User: The target is a rhodanese-related sulfurtransferase from Hymenobacter.

Target sequence: MEILAWLQAWYVARCDGEWEFREGIKLLSVSNPGWSVEINVSDTPLEDARIPLTQFHQSATDWYGYFLEDALFVGSGDPAKLEIILQVFRSLIEDSLPVASSATGS

Starting antibody Fv: VH: EVKLQESGPGLVAPSQSLSITCTVSGFSLTEFDVNWVRQPPGKGLEWLGMIDVYDDTYYNSALKSRLSISKDNSKSQVFLKMNSLQTDDTARYYCARLMILFFVSLSDYWGQGTSVTVSS VL: DIELTQSPASLAVSLGQRATISCRASKSVIYFKVNGLFWYQQKPGQPPKLLIYLASYRDSGVPDRFWGSGSGTDFTLNIHPVEEEDAATYYCQHSSDTSSTFGAGTKLEIK

Predicted starting complex, target first:
């Protein structure tokens, strides 16, 4: 699934008449230039998770980073890093889902 | 092996201009921004300004009219010029490498600084 | 312009005890959910050394006896337990994408 389609589907699944009023997803272009990403993970398996600041920095024009704290995923990156930041978020969400034990009669 | 080294005149007369060169190695000026900071003897740190990879400059508002920062990427050199020196411009002058993180800049490597005395 | 007020101007702390240094900004230093607030250590005859970035994250190689806390306008650097090598002057710094300011510094002495 393309990352934008995935994000839209995830957002729809979060909307309950309350969560989206707490600024559920914020994607902003900034003047430095670059991207700012904030995603509310309240009422998800990530709500109590903590990820320390994780950064990738090659140069002033090739960098991104993220952290997870206080039920908020925060990402930032240079102008080319929006998709990578969202892929990190997707991976965190998908890795946090309970894996149903398959008793497929193995 | 990131290194920054400042080189300046040592002694300068009042009302004259200061020129300091920061020579860098272990990184490229096309990839990292550079910061300028000074410290008067026995006093605290004062930010002077910075130059980014696009040659855009930003200055301490109190000093902006007297400051000019430029660079030569091919020589790995950053230049600080300050006009109209007075005795209270006596300080150790530092350059430092900047790293961008979440749209803020931090100084991760510093030069040893060069001492400048403004005296008649 | 943002002004930073450090307190105390100096303190003396016994080995093994806690040193607490305060930095207060004249207005919020939050920029896109991060605090543009940094702590530096400077020993005599040396350039400043980065300790804490974004208010609370230790730079590489900084011992975990150093930690920063606070958000917005009120920030604290803590050192516990204090060791002899921690005798230095400590500076807070605000930094944004276009400007920077340092606090006046706090001298830590070991008694």
């Amino acid at each position: 699934m393309e990352i934008l389609a995935w994000l839209q589907a995830w957002y729809v699944a979060r909307c309950d008449g309350e969560w989206e009023f707490r600024e559920g997803i914020k994607l902003l272009s900034v003047s430095n230039p670059g991207w700012s990403v904030e995603i509310n993970v309240s009422d998800t398996p990530l709500e109590d998770a903590r990820i320390p600041l994780t950064q990738f920095h090659q140069s002033a024009t090739d960098w991104y980073g993220y952290f997870l704290e206080d039920a908020l995923f925060v990402g930032s990156g240079d102008p080319a890093k929006l998709e990578i930041i969202l892929q990190v978020f997707r991976s965190l969400i998908e890795d946090s889902l309970p894996v149903a034990s398959s008793a497929t009669g193995s | 092996e990131v290194k920054l080294q400042e080189s300046g005149p040592g002694l300068v007369a009042p009302s004259q201009s200061l020129s300091i060169t920061c020579t860098v190695s272990g990184f490229s000026l096309t990839e990292f921004d550079v910061n300028w900071v000074r410290q008067p003897p026995g006093k605290g740190l004062e930010w002077l300004g910075m130059i980014d990879v696009y040659d855009d400059t930003y200055y301490n508002s109190a000093l902006k009219s007297r400051l000019s920062i430029s660079k030569d990427n091919s020589k790995s050199q950053v230049f600080l010029k300050m006009n109209s020196l007075q005795t209270d411009d006596t300080a150790r002058y530092y350059c430092a490498r900047l790293m961008i993180l979440f749209f803020v800049s931090l100084s991760d490597y510093w030069g040893q600084g060069t001492s400048v005395t403004v005296s008649s | 312009d943002i002004e930073l007020t450090q307190s105390p101007a100096s303190l003396a702390v016994s080995l093994g005890q806690r040193a607490t240094i305060s930095c207060r900004a004249s207005k919020s230093v939050i920029y896109f959910k991060v605090n543009g607030l940094f702590w530096y250590q400077q020993k005599p005859g040396q350039p400043p050394k980065l300790l804490i970035y974004l208010a609370s994250y230790r730079d590489s190689g900084v011992p975990d006896r150093f930690w920063g806390s606070g958000s917005g306008t009120d920030f604290t650097l803590n050192i516990h337990p204090v060791e002899e090598e921690d005798a230095a002057t400590y500076y807070c710094q605000h930094s944004s994408d276009t400007s920077s300011t340092f606090g006046a510094g706090t001298k830590l002495e070991i008694k």

Reply: All structures and binding effects here are computed estimates that still need checking by experiment.

User: Numbering each chain sequentially, what does light D97T do?

Reply: Light Asp97, in CDR-L3, only grazes target Asn32. With threonine, predicted binding is weaker, so the starting design remains the parent sequence. The mutant has no reliable pose, and so slight a contact does not explain the loss.

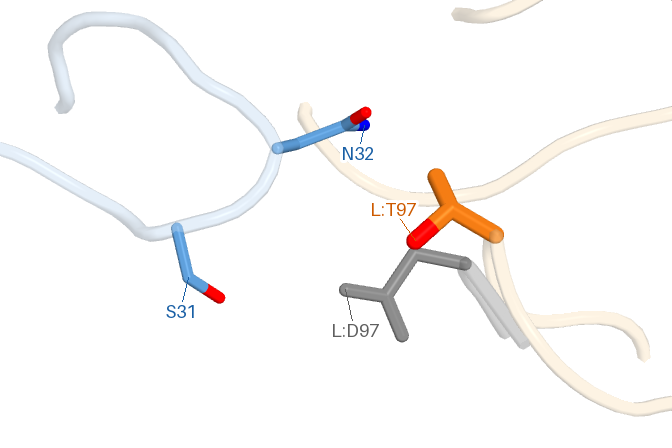
Light D97T overlaid on the parent's pose near target Ser31 and Asn32, with the old side chain gray, the new one orange and target residues blue. Only one of the repeated predictions is pictured each time, with dashes for its possible hydrogen bonds; some don't hold up in repeat predictions, and the text doesn't count them.

User: What about light F32G?

Reply: Light Phe32, in CDR-L1, rests against target Val30 and Ser36. Computed binding goes down, and the pose is uncertain. Glycine probably leaves this patch of strand uncovered and loosens the loop.

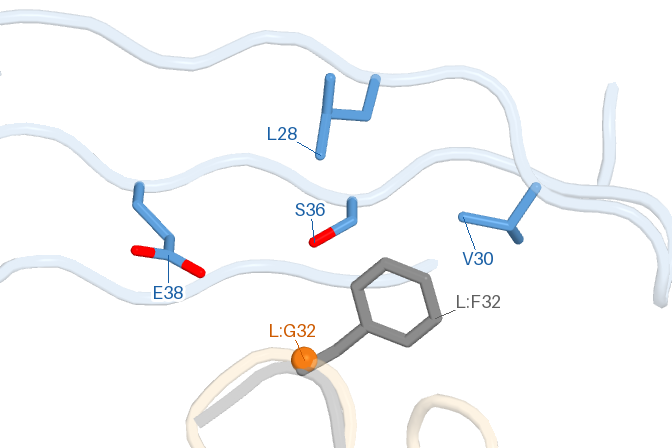
Light F32G overlaid on the parent's pose near target Leu28, Val30, Ser36 and Glu38.

User: And heavy F103L with light F32L?

Reply: Heavy Phe103, in CDR-H3, lies against target Val30, Asn32, Gly34, Trp35 and Trp63, sharing Val30 with light Phe32. This mutant ranks lower and lacks a dependable pose. Leucines may cover the surface less well than flat rings, though either mutation could be responsible.

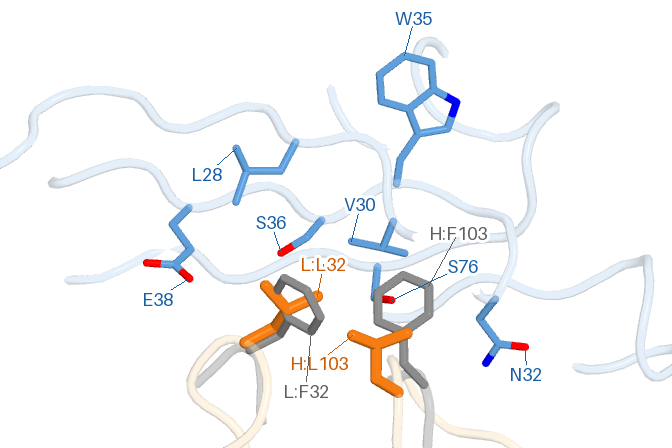
Heavy F103L and light F32L overlaid on the parent's pose near target Val30, Asn32, Trp35 and Ser36.

User: How does heavy F32I with heavy F103T fare?

Reply: Heavy Phe32, in CDR-H1, touches target His57, while heavy Phe103 covers the patch around target Trp35. Predicted affinity is lower, with no clear pose. Smaller, branched side chains may fit poorly, but their effects cannot be separated.

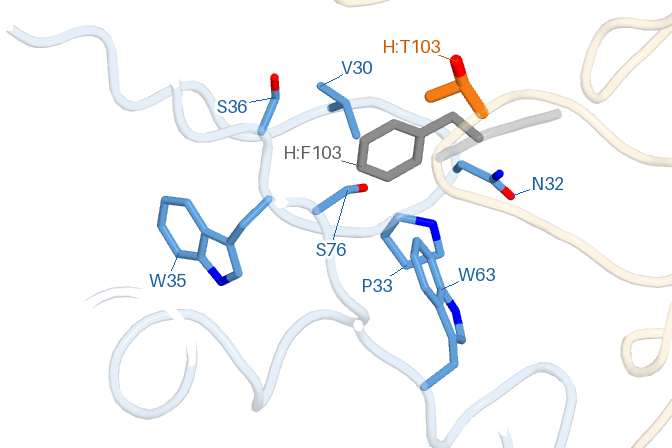
Heavy F103T overlaid on the parent's pose near target Val30, Asn32, Trp35 and Trp63.

User: What happens with heavy F102E?

Reply: Heavy Phe102, in CDR-H3, spreads across target Leu53, Gly65, Tyr66, Phe67, Val74, Gly75 and Ser76. Predicted binding is far weaker. No trustworthy pose emerges, but the likely cost is burying a charge on a largely nonpolar surface, where the glycines leave room for a hydrophobic side chain.

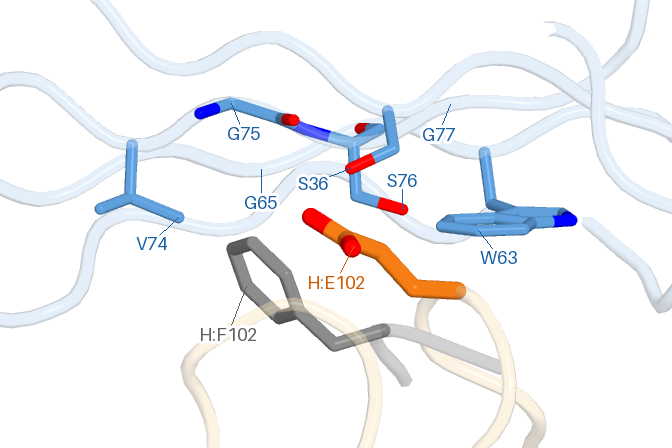
Heavy F102E overlaid on the parent's pose near target Trp63, Gly65, Val74 and Ser76.

User: What about heavy Y54D plus heavy M99A?

Reply: Heavy Tyr54, in CDR-H2, meets target Thr61, and heavy Met99, in CDR-H3, leans on target His57. The pair lowers computed binding and leaves the pose unresolved. Both side chains shrink, so lost packing at either site is plausible.

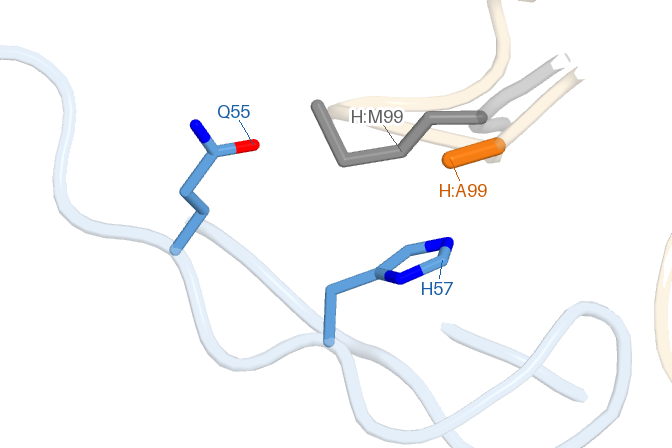
Heavy M99A overlaid on the parent's pose near target Gln55 and His57.

User: And heavy F103D?

Reply: This replaces the ring lying against target Val30, Trp35 and Trp63 with a short acid. Predicted affinity is about the same, and the parent sequence stays. Heavy Asp103 makes no consistent contact with the target, so the ring appears dispensable in this case. The contacts do not explain why losing it costs so little.

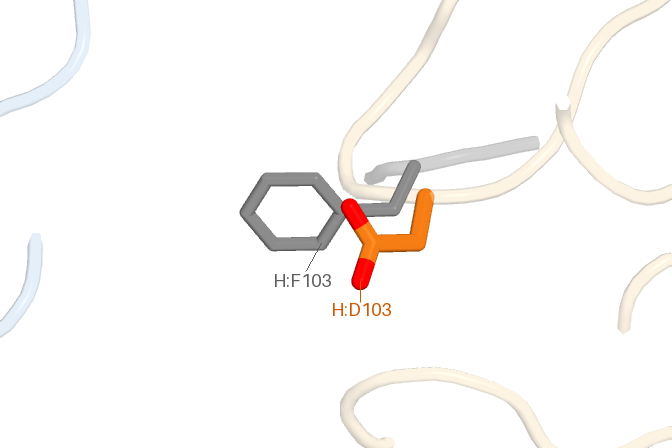
Heavy F103D, with the parent laid onto the mutant's pose and no target residue near enough to draw.

User: What does heavy F103R do?

Reply: The same ring beside target Trp35 becomes a long, positive side chain. The mutant ranks lower, and its placement is uncertain. Since aspartate is tolerated, ring loss alone is an unlikely explanation. Arginine's length or positive charge may be harder to accommodate.

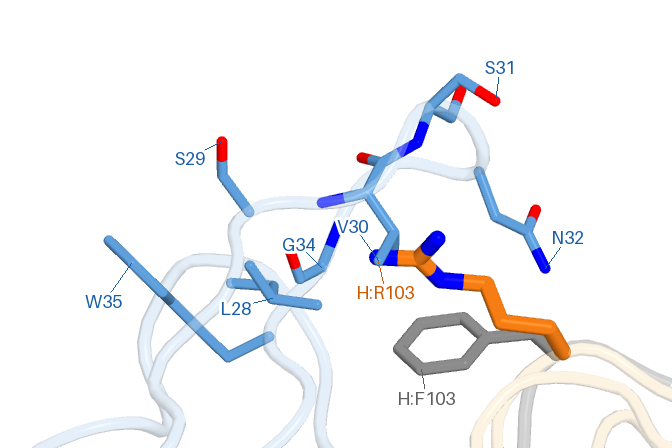
Heavy F103R overlaid on the parent's pose near target Val30, Asn32, Gly34 and Trp35.

User: How about light K33R?

Reply: Light Lys33, in CDR-L1, forms a salt bridge with target Glu38 and lies along target Leu72 and Val74. Predicted binding is stronger, and this mutant becomes the parent sequence. Arginine keeps those contacts, although it comes near the like charge of target Lys26. Its broad guanidinium group may pair better with the carboxylate while covering the neighboring hydrophobic residues.

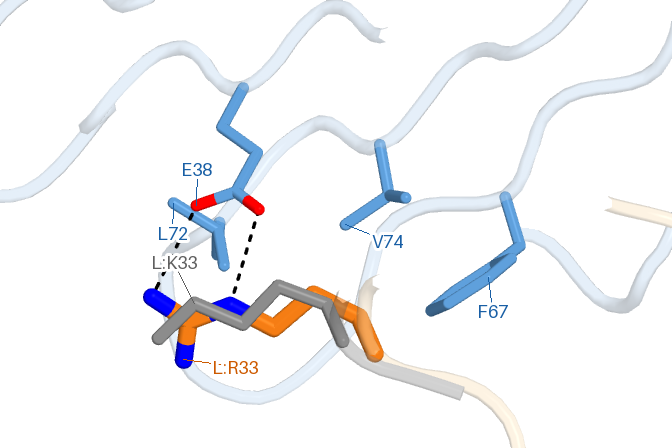
Light K33R with target Glu38, Phe67, Leu72 and Val74.

User: What about heavy M99K with heavy L101I?

Reply: Heavy Met99 contacts target His57, and heavy Leu101, also in CDR-H3, just brushes target Gln55. Computed binding goes up, so both mutations enter the parent sequence. Heavy Lys99 still meets His57, and heavy Ile101 settles against target Leu53 and Gln55, while heavy Ile100 loses touch with target Ala60. Closer packing by the isoleucine at 101 may help, but neither mutation is tested alone.

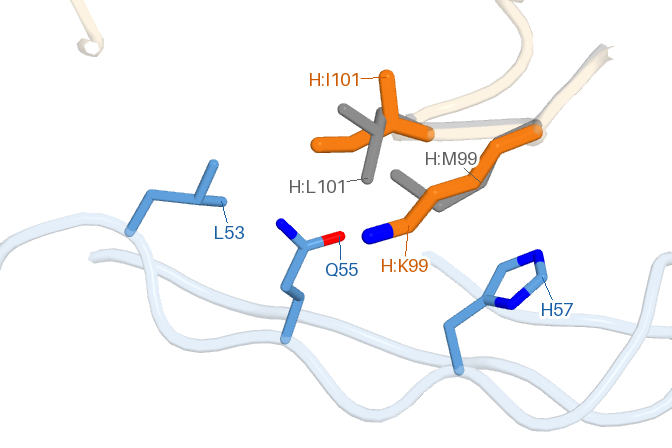
Heavy L101I and M99K with target Leu53, Gln55 and His57.

User: And heavy V53I with light D97S?

Reply: Heavy Val53, in CDR-H2, sits against target Ala60, and light Asp97 skims target Asn32. Predicted affinity is much lower, with no reliable pose. Isoleucine might crowd the Ala60 loop. Alternatively, the aspartate may matter more than its contact suggests, since threonine there is also unfavorable.

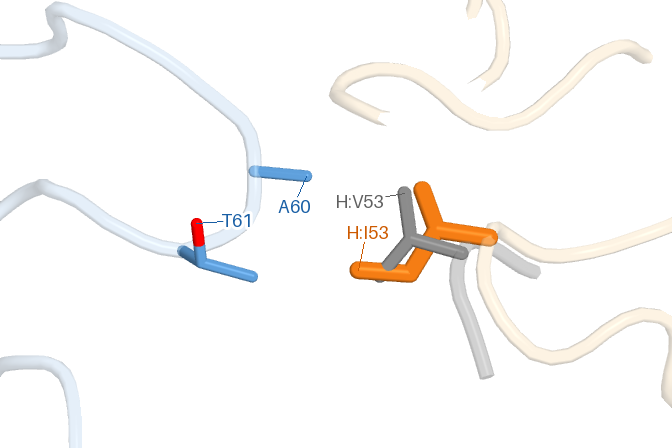
Heavy V53I with target Ala60 and Thr61.

User: What comes of heavy E31D with light F32Y?

Reply: Heavy Glu31, in CDR-H1, touches target Ser59 and makes a backbone-to-backbone hydrogen bond with target Ala60. Light Phe32 covers target Val30 and Ser36. Computed binding hardly moves, and neither mutation is adopted here. All these contacts persist, probably because tyrosine keeps the ring and aspartate offers the same backbone.

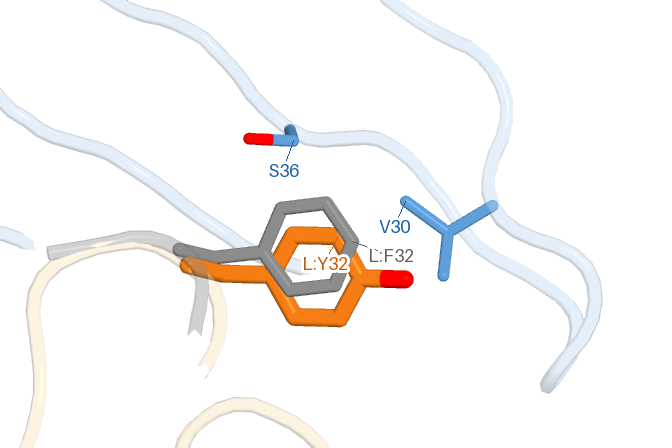
Light F32Y with target Val30 and Ser36.

User: And heavy E31D alone?

Reply: This shortens only the acid beside target Ser59 and Ala60. It ranks about level with the parent sequence, which is kept. The packing and backbone hydrogen bond survive, suggesting that side-chain length matters little. It also implies that light F32Y is roughly neutral in the preceding pair.

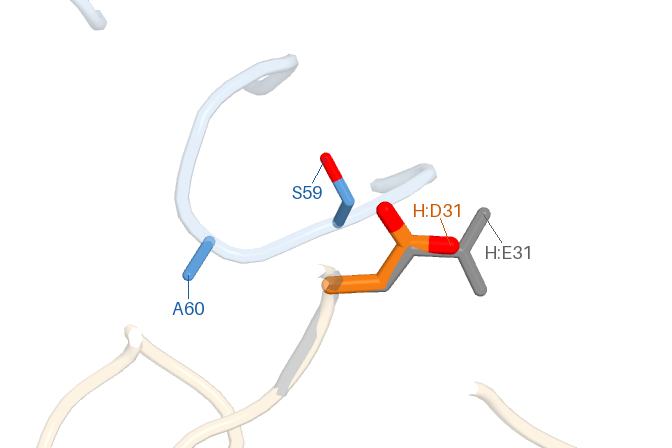
Heavy E31D with target Ser59 and Ala60.

User: What about heavy F102M with light F32Y?

Reply: Heavy Phe102 occupies the surface around target Gly65, Phe67 and Val74, and light Phe32 lies on target Val30 and Ser36. Predicted affinity is higher, and both mutations join the parent sequence. Heavy Met102 contacts target Leu53, Gly65, Phe67 and Ser76, giving up Tyr66, Val74 and Gly75, while light Tyr32 keeps the old ring's partners.

Because the tyrosine looks neutral earlier, methionine is the likelier source of the gain, though the two could cooperate. Unlike glutamate it is nonpolar, and its flexibility may give a better fit despite the narrower footprint.

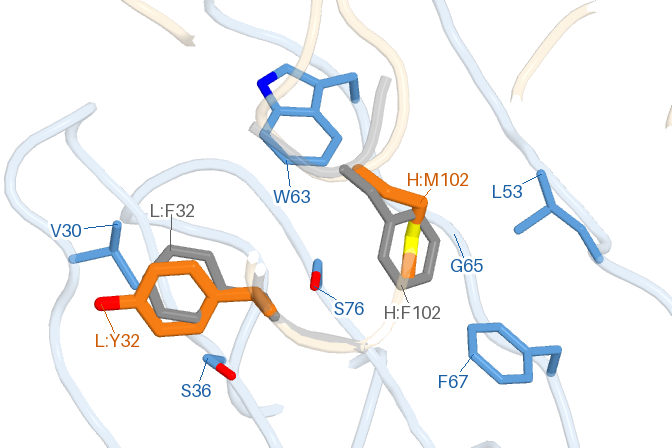
Heavy F102M and light F32Y with target Val30, Ser36, Leu53, Gly65, Phe67 and Ser76.

User: How does heavy K99A with light R33G do?

Reply: Heavy Lys99 rests on target His57, and light Arg33 pairs with target Glu38 beside Leu72 and Val74. Computed binding drops sharply. Heavy Ala99 scarcely reaches His57, and light Gly33 only grazes target Phe67. Hydrogen bonds also vanish from light Tyr53 to target Gln55 and from light Tyr57 to the backbone of target Leu53. Losing the salt bridge and packing together probably unsettles the wider interface, though each mutation's share is unknown.

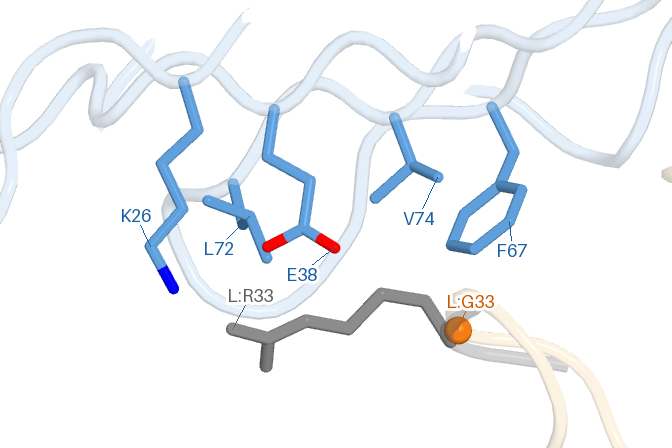
Light R33G with target Lys26, Glu38, Phe67, Leu72 and Val74.

User: What does heavy F32W do?

Reply: Heavy Phe32 sits against target His57. Predicted binding is essentially unchanged, so the parent sequence stands. Tryptophan meets the same histidine, and its larger ring seems to find nothing more to hold.

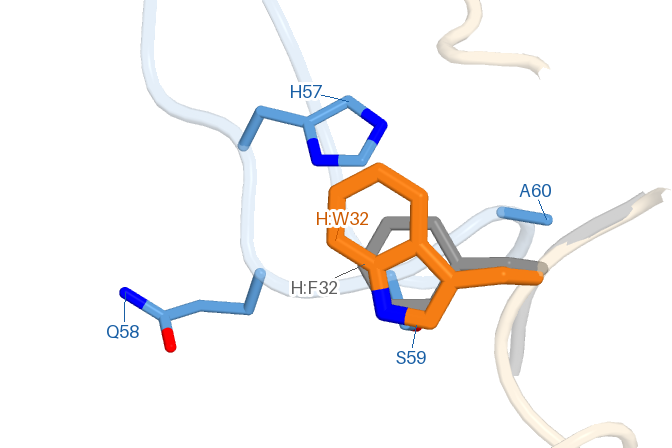
Heavy F32W with target His57, Gln58, Ser59 and Ala60.

User: And light Y31F with light L54F?

Reply: Light Tyr31, in CDR-L1, is in marginal contact with target Val30, as is light Leu54, in CDR-L2, with target Leu53. This mutant ranks far lower and is not kept. Light Phe31 has no stable target contact. Light Phe54 presses against target Leu53 and heavy Ile100 regains target Ala60, but light Tyr53 loses its hydrogen bond to target Gln55. The added bulk may shift the interface, or the missing hydroxyl may have supported CDR-L1.

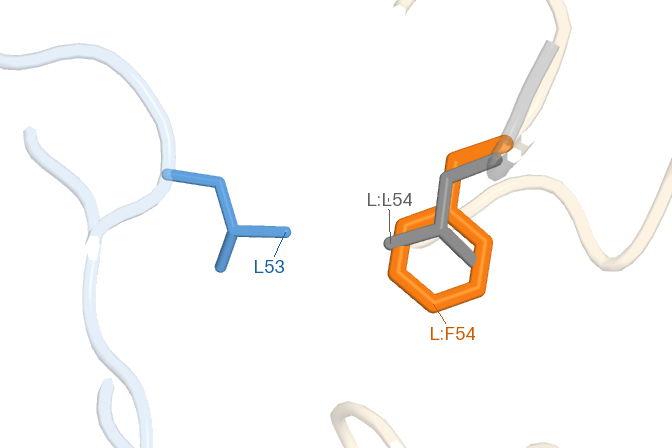
Light L54F with target Leu53.

User: Which design is best overall?

Reply: It carries heavy M99K, L101I and F102M with light F32Y and K33R. Its predicted binding is far stronger than the starting design's, and its interface is modelled with confidence.

Final sequence: VH: EVKLQESGPGLVAPSQSLSITCTVSGFSLTEFDVNWVRQPPGKGLEWLGMIDVYDDTYYNSALKSRLSISKDNSKSQVFLKMNSLQTDDTARYYCARLKIIMFVSLSDYWGQGTSVTVSS VL: DIELTQSPASLAVSLGQRATISCRASKSVIYYRVNGLFWYQQKPGQPPKLLIYLASYRDSGVPDRFWGSGSGTDFTLNIHPVEEEDAATYYCQHSSDTSSTFGAGTKLEIK

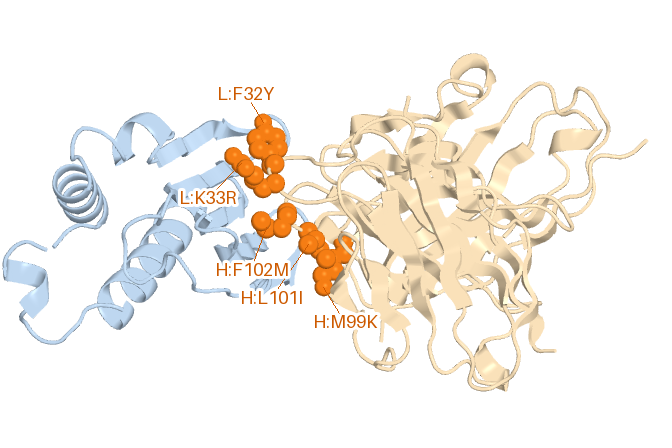
The final complex, with the target pale blue, the antibody pale orange and the side chains that differ from the start as orange spheres.

User: What does this target want from a binder?

Reply: The predictions favor a nonpolar side chain at heavy 102, apparently methionine over phenylalanine, against target Leu53, Gly65 and Phe67. They favor arginine at light 33 for target Glu38, and phenylalanine or tyrosine at light 32 over target Val30 and Ser36.

Along target Gln55 and His57, heavy Lys99 and Ile101 are favored as a pair, with an aromatic ring at heavy 32. The hydrogen bonds from light Tyr53 and Tyr57 look worth preserving. Heavy 31 accepts either acid. Heavy Phe103 packs broadly around target Trp35, yet aspartate is tolerated there.

The predictions argue against glutamate at heavy 102, arginine at heavy 103, glycine at light 32 and replacing light Asp97. With less certainty, since they appear only in pairs, they also disfavor glycine at light 33, alanine at heavy 99 and extra bulk at heavy 53 or light 54.